Fitting a minibinder to a DUF4176 protein

The surface this binder covers combines several strands, the loops around them and one side of a helix, mixing hydrophobic side chains with polar ones. It belongs to a DUF4176 domain-containing protein from Lactobacillales.

The target sequence: MMKLLPIGTIIILENGTQELMITARYPLYDNEGEIGYFDYAGCLYPQGMTSEENYFFNQEDIKKVIFTGYESLEEIELRKNILEQIQTTSYKKINIKEALD

The starting minibinder, 93 residues long: GKTITSIIKSKEDLQAVIDELKSIEGEVYAYGYSPKNPLMNFSSSGPKAKESAIRILESILKEAEEAAEEFGFDEEDFADFFGNLIVTIIVLN

Structure prediction before any mutation:
């Protein structure tokens, strides 16, 4: 079972060395006219969000979790709601391989 | 650049933002954030950002219309579906 990582989590992708900080879970993405989602969006760490840099990826694209973000009671409750909502979404998950080519 | 922020509680609110995006000349950054429904979140940047944001918002509108037809939405149901979605458009010209 996939565990949804909290906002603020820092990771390294399979094919990269840069640290990324998770800023969104299940963001919508326009894959050449077909709307789907990734598990995560993130920004460069420690630079943070710039107006032009968004990184989209899935759980299976993560090589290493460097730091797990803060898990308040509110985050735990939000995570439960998100996981319930994803069960009934009509949107399809995009694989990073498909989005790149 | 000009910043436009809209809170989406109805189909009409969403259509108005779509229409506004279509009327803008030049490049934009467009962001959607729903505090209650993270499956509405999106971020569009770069040369195709306006077109991508429009397609994403039109897809959300279609999903809302299909859900409303299937389940019989009233006003509160639309607001709940959108989860207080906030759309921000930054005009870059």
């Amino acid at each position: 079972m996939m565990k949804l990582l909290p906002i603020g989590t820092i990771i390294i992708l399979e094919n990269g060395t840069q640290e990324l900080m998770i800023t969104a879970r299940y963001p919508l993405y326009d894959n050449e006219g077909e709307i789907g989602y990734f598990d995560y969006a993130g920004c460069l760490y420690p630079q943070g969000m710039t107006s032009e840099e968004n990184y989209f990826f899935n759980q299976e694209d993560i090589k290493k979790v460097i730091f797990t973000g803060y898990e308040s009671l509110e985050e735990i409750e939000l995570r439960k709601n998100i996981l319930e909502q994803i069960q009934t979404t009509s949107y399809k998950k995009i694989n990073i391989k498909e989005a790149l080519d | 650049g000009k910043t436009i922020t809209s809170i989406i509680k109805s189909k009409e609110d969403l259509q108005a933002v779509i229409d506004e995006l279509k009327s803008i000349e030049g490049e934009v950054y467009a962001y959607g954030y729903s505090p209650k429904n993270p499956l509405m979140n999106f971020s569009s940047s770069g040369p195709k950002a306006k077109e991508s944001a429009i397609r994403i918002l039109e897809s959300i509108l279609k999903e809302a219309e299909e859900a409303a037809e299937e389940f019989g939405f009233d006003e509160e149901d639309f607001a709940d579906f959108f989860g207080n979605l906030i759309v921000t458009i930054i005009v870059l010209n």

Every structure and binding outcome here is a prediction drawn from a modelled interface, and none is measured. Each step mutates the parent, meaning the best design so far, and only an improvement replaces it.

We begin with Asn37→Ser, in a binder loop where the asparagine just grazes target Gln85. Is this variant predicted to bind more strongly? No, it appears comparable, and the parent stays. Serine also only grazes Gln85, so there is probably little to gain or lose.

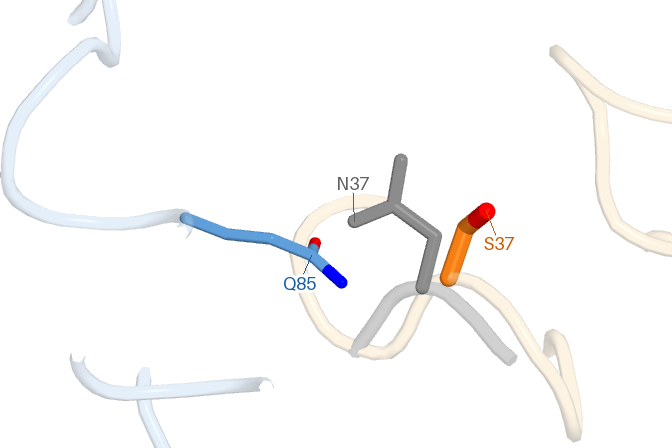
Asn37→Ser beside target Gln85, with the old side chain gray, the new one orange and the target blue. Each close-up shows one of several predicted models, with close polar atoms joined by dashes; some don't hold up in repeat predictions, and the text doesn't count them.

Ser59, on the binder's second helix, rests against target Ile35 and Tyr91 and hydrogen-bonds to that tyrosine. Ser59→His: keep or toss? Toss; predicted binding worsens. Histidine makes the same contacts, but binder Leu39 loses target Tyr26, and binder Glu63 loses its hydrogen bond to target Ser90. The larger ring may disturb how the binder sits.

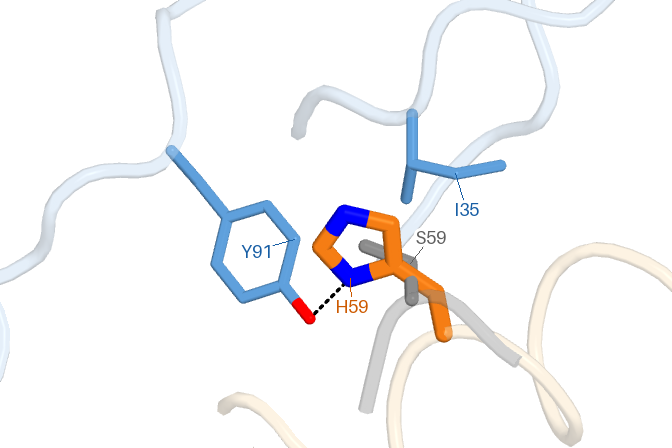
Ser59→His with target Ile35 and Tyr91.

Tyr31, on the binder's second strand, has no steady contact with the target. Does Tyr31→Met hold on more tightly? Seemingly not; its modelled grip stays similar, so tyrosine remains. Methionine finds no steady partner either. The hydrogen bond from binder Ser43 to target Asn54 disappears, at no evident cost.

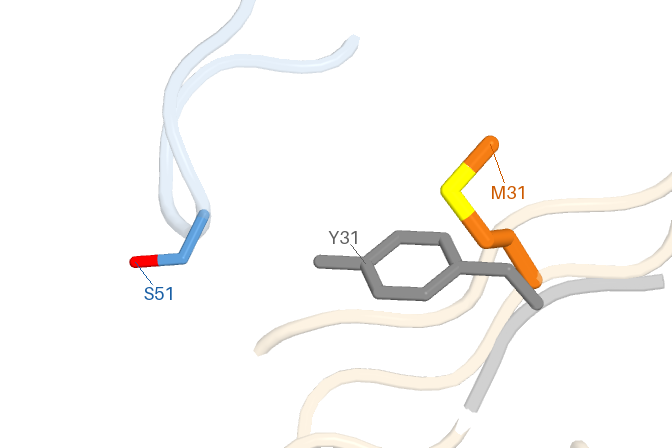
Tyr31→Met with target Ser51.

Binder Leu39 reaches from a loop to target Tyr26, Gln85 and Ile86. If we need a binder at least as good as the parent, does Leu39→Ala clear that bar? No, it is predicted to fall short. Alanine merely brushes those residues, along with target Arg25 and Leu28. Binder Pro38 picks up target Leu78, but that apparently cannot replace the hydrophobic surface a leucine buries.

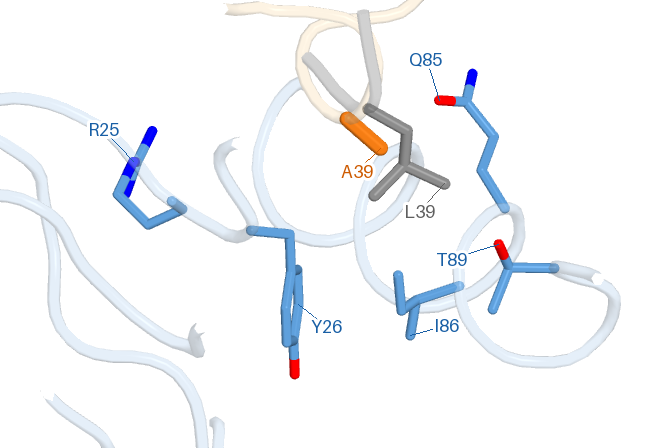
Leu39→Ala with target Arg25, Tyr26, Gln85, Ile86 and Thr89.

Return to binder Asn37 and its faint contact with target Gln85. Is Asn37→Gln predicted to bind more strongly? Yes, it appears to, and it becomes the parent. Longer by a methylene group, glutamine hydrogen-bonds to Gln85. Its neighbours also resettle: binder Pro38 gains target Tyr26, while binder Leu39 trades Tyr26 for target Leu28 and Tyr37. The benefit could come from the bond, the repacking or both.

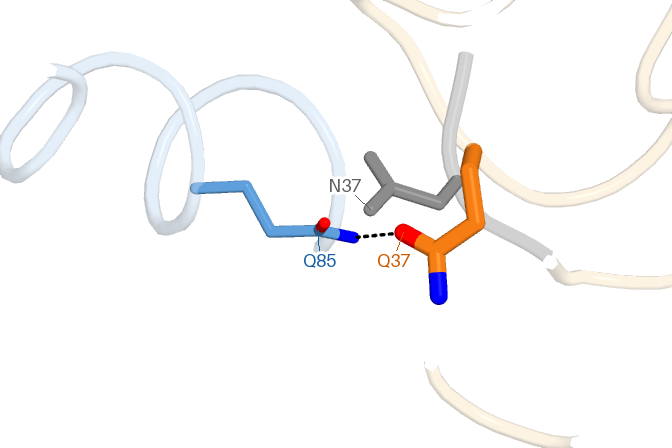
Asn37→Gln with target Gln85.

In this parent, Tyr29 on the binder's second strand lies against target Glu52. Tyr29→Leu: keep or toss? Either would do, as predicted binding hardly changes, and we stay with tyrosine. Leucine leans on target Ser51 instead, suggesting that this spot does not require an aromatic ring.

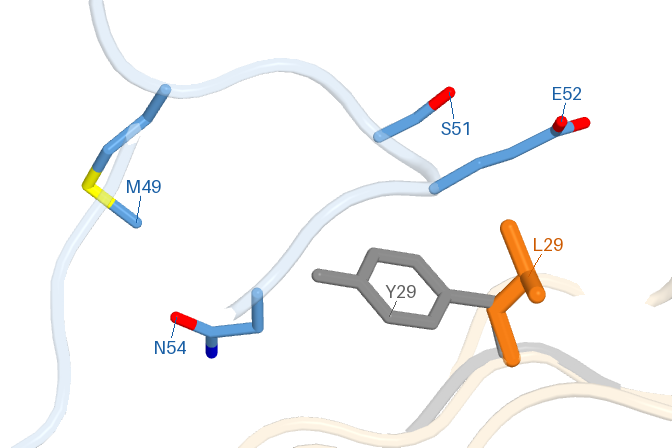
Tyr29→Leu with target Met49, Ser51, Glu52 and Asn54.

Binder Leu39 now nestles among target Leu28, Tyr37, Ile86, Thr89 and Tyr91. Does Leu39→Arg hold on more tightly? Seemingly not; its predicted grip loosens greatly. Arginine gives up that pocket to lie against target Gln85 and hydrogen-bond to it. Binder Pro38 loses target Tyr26 and Gln85, and binder Ser59 loses target Ile35. Burying a charge among largely hydrophobic side chains is costly, which likely explains the retreat.

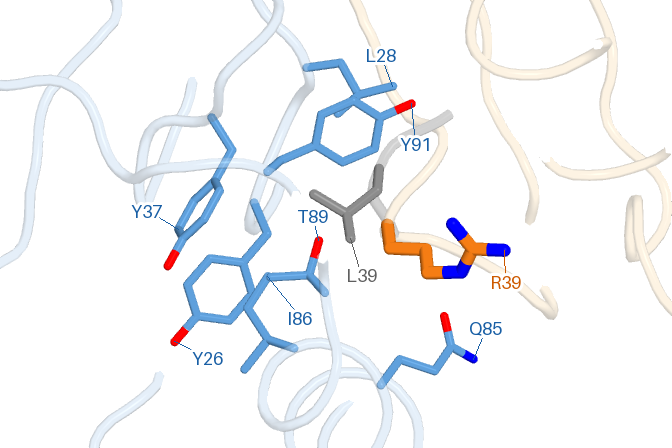
Leu39→Arg with target Tyr26, Leu28, Tyr37, Gln85, Ile86, Thr89 and Tyr91.

Leu39→Trp + Ile56→His alters that same pocket residue along with a second-helix isoleucine that touches target Leu28, Tyr29, Asp30 and Ile35. Does the pair at least match the parent? No, it is predicted to fall far short. The model cannot place this binder reliably, so there are no contacts to interpret. Tryptophan may be too large, or histidine too polar, but we cannot separate their effects.

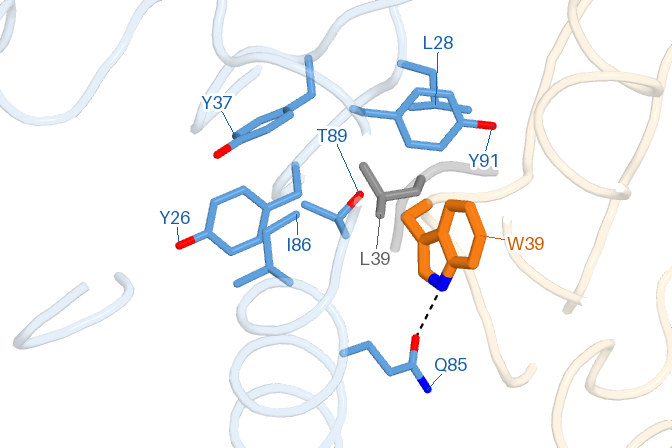
Leu39→Trp with target Tyr26, Leu28, Tyr37, Gln85, Ile86, Thr89 and Tyr91.

Arg55, on the binder's second helix, forms a salt bridge with target Asp30 and rests on target Gly33. Is Arg55→Ala predicted to bind more strongly? No, it appears to bind more weakly. Alanine scarcely reaches target Asp30 and Ile35. Farther away, binder Gln37 loses its hydrogen bond to target Gln85, while binder Leu39 regains target Tyr26. Losing the long, positive side chain may matter both locally and through the loop.

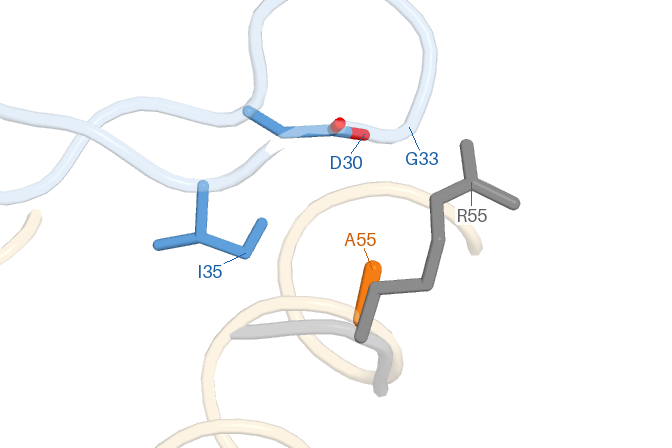
Arg55→Ala with target Asp30, Gly33 and Ile35.

A helical turn away, binder Ser52 sits against target Asp30 and hydrogen-bonds to it. Ser52→Asn: keep or toss? Toss; computed binding worsens. Asparagine still touches Asp30 but makes no hydrogen bond. Binder Arg55 gains packing against Asp30, while binder Ile56 loses target Ile35. The short hydroxyl probably fits a geometry that the amide cannot.

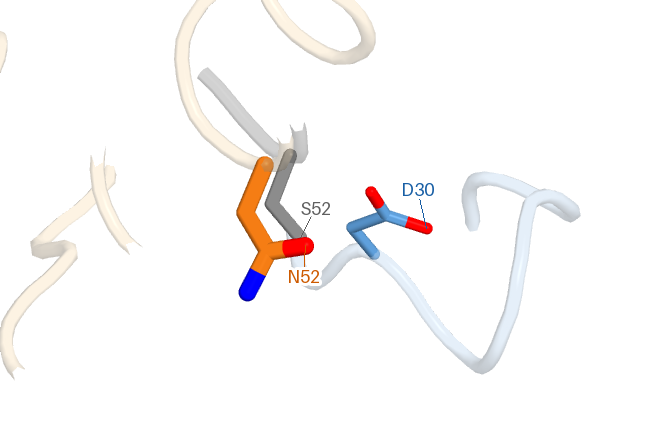
Ser52→Asn with target Asp30.

Now take Leu39→Phe + Asn41→His, both in the binder's loop. Leu39 occupies its pocket, while Asn41 touches target Ala24 and Pro27 and shares a backbone hydrogen bond with target Leu28. Does this variant hold on more tightly? By prediction, yes, and both mutations enter the parent. Phenylalanine retains leucine's partners and adds target Tyr26, through packing and a backbone-to-backbone hydrogen bond. Histidine repeats asparagine's contacts. A better-filled pocket is plausible, but neither mutation is tested alone, so the credit belongs to the pair.

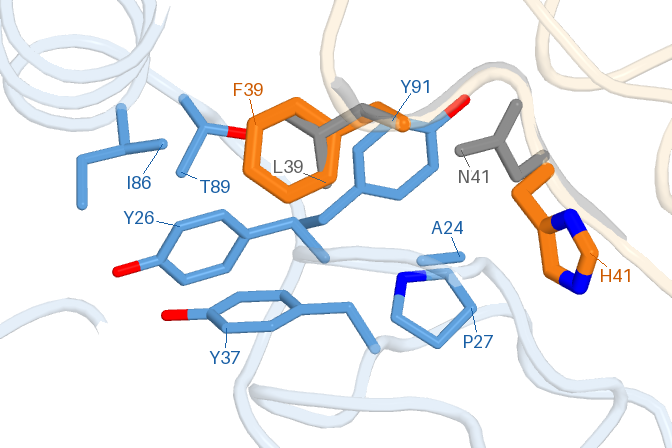
Leu39→Phe + Asn41→His with target Ala24, Tyr26, Pro27, Tyr37, Ile86, Thr89 and Tyr91.

Binder Gln37 still hydrogen-bonds to target Gln85. Does Gln37→Ser clear the bar set by the new parent? Yes, it is predicted to match it, though a tie leaves glutamine in place. Serine only skims Gln85, so that bond seems dispensable here. Perhaps glutamine's earlier benefit lay in seating the loop, a job the Phe39 and His41 pair may now cover.

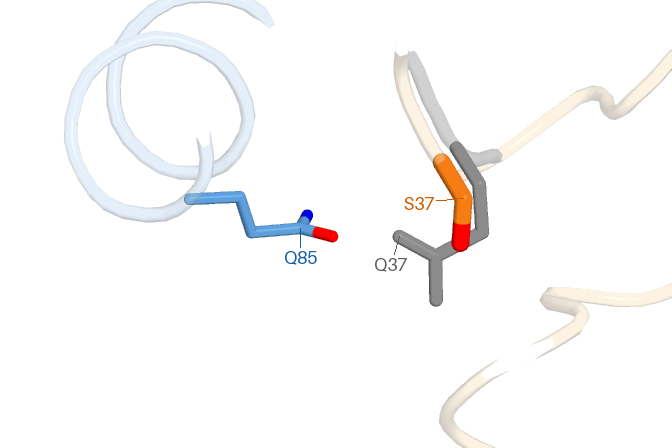
Gln37→Ser with target Gln85.

Back on the helix, binder Ser59 touches target Ile35 and hydrogen-bonds to target Tyr91. Is Ser59→Phe predicted to bind more strongly? No, it appears weaker. The ring contacts target Leu28, Ile35 and Tyr91, but the hydrogen bond is gone. Binder Ile56 also loses Ile35, and binder Glu63 its bond to target Ser90. Since histidine keeps the Tyr91 bond and still fares worse, bulk is the likelier shared problem.

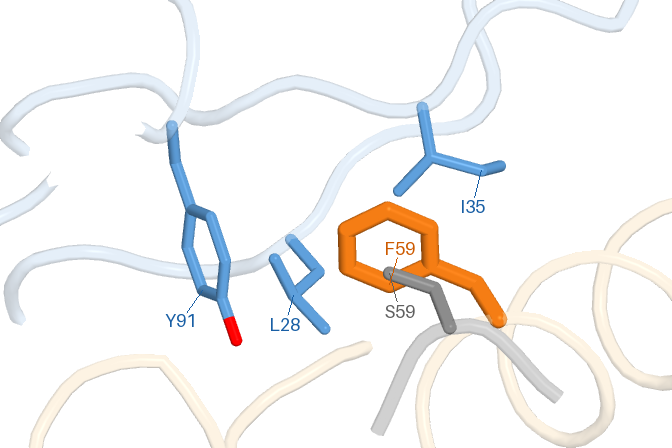
Ser59→Phe with target Leu28, Ile35 and Tyr91.

Next door, binder Ile60 rests on target Leu28. Ile60→Trp: keep or toss? Toss; binding is expected to worsen. Tryptophan still touches Leu28, but binder Ile56 no longer does, and binder Ser59 loses target Ile35. The big ring seems to crowd out its neighbours' contacts.

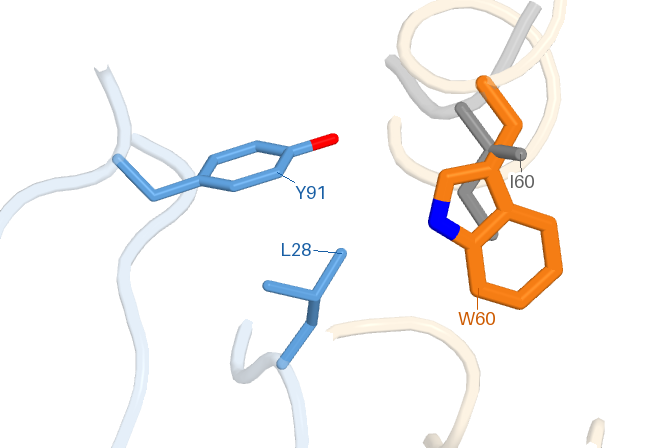
Ile60→Trp with target Leu28 and Tyr91.

Ser43, on the binder's third strand, hydrogen-bonds to target Asn54. Does Ser43→Gln hold on more tightly? In the model, yes, and it becomes the parent. Glutamine preserves the bond and also lies against Asn54, while binder Ser45 gains a hydrogen bond to the backbone of target Ser51. The longer side chain probably adds contact without sacrificing the polar match.

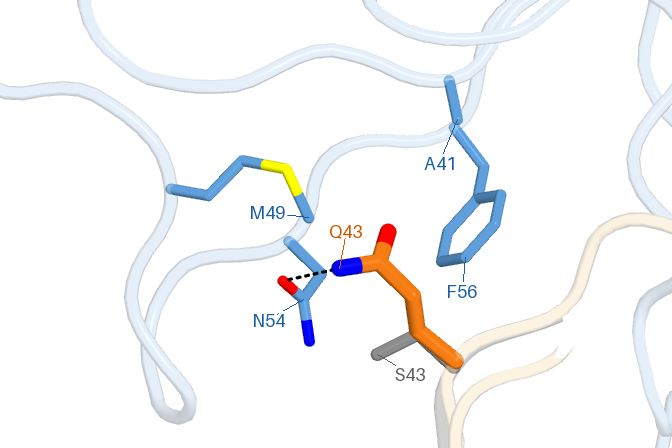
Ser43→Gln with target Ala41, Met49, Asn54 and Phe56.

Consider Arg55→Lys + Glu63→Met on the binder's second helix. Arg55 pairs with target Asp30 and touches target Gly33; Glu63 hydrogen-bonds to target Ser90 and leans on target Tyr91. Is the variant at least as good as the parent? Yes, it matches it in predicted binding, and the parent stands. Lysine only brushes target Asp30, Gly33 and Ile35, and methionine keeps just the Tyr91 packing. The contacts do not explain why losing both polar links costs so little. Lysine, unlike alanine, may retain some attraction to Asp30, or methionine may compensate.

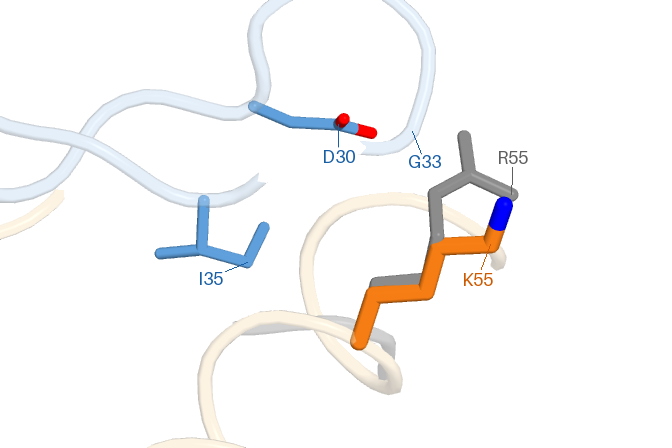
Arg55→Lys with target Asp30, Gly33 and Ile35.

The best design overall carries Asn37→Gln + Leu39→Phe + Asn41→His + Ser43→Gln. It is predicted to bind far better than the start, and its interface is modelled with confidence.

Its sequence: GKTITSIIKSKEDLQAVIDELKSIEGEVYAYGYSPKQPFMHFQSSGPKAKESAIRILESILKEAEEAAEEFGFDEEDFADFFGNLIVTIIVLN

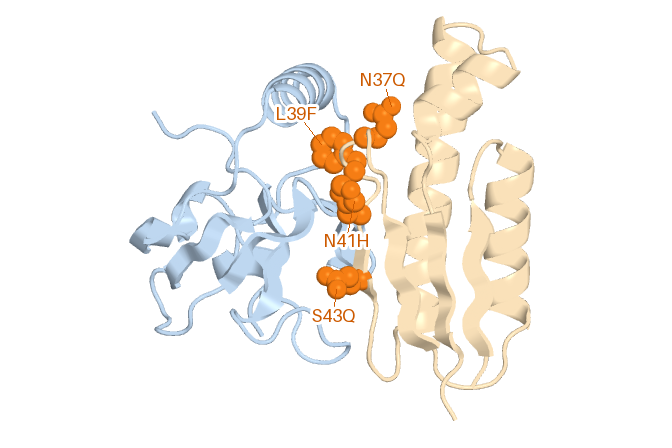
The final complex, with the target pale blue, the binder pale orange and the side chains that differ from the start as orange spheres.

So what does this target want from a binder? The predictions favor a substantial hydrophobic side chain at binder position 39, set among target Tyr26, Leu28, Tyr37, Ile86, Thr89 and Tyr91. Phenylalanine, paired with His41, does best, and both residues make backbone hydrogen bonds to the target. They also favor glutamine at binder position 43, against target Asn54. Glutamine suits binder position 37, although serine does about as well once Phe39 and His41 are present.

Along the binder's second helix, they favor small serines at 52 and 59, bonded to target Asp30 and Tyr91 respectively, and keeping the isoleucines at 56 and 60 over target Leu28, though 56 is never changed alone. A long, positive side chain appears preferable at binder position 55, while binder positions 29, 31 and 63 tolerate the changes tried, the last alongside Lys55. The predictions argue against alanine or arginine at 39, alanine at 55, asparagine at 52, the combination of Trp39 with His56, and bulky rings at 59 or 60, which keep touching the target while their neighbours lose hold.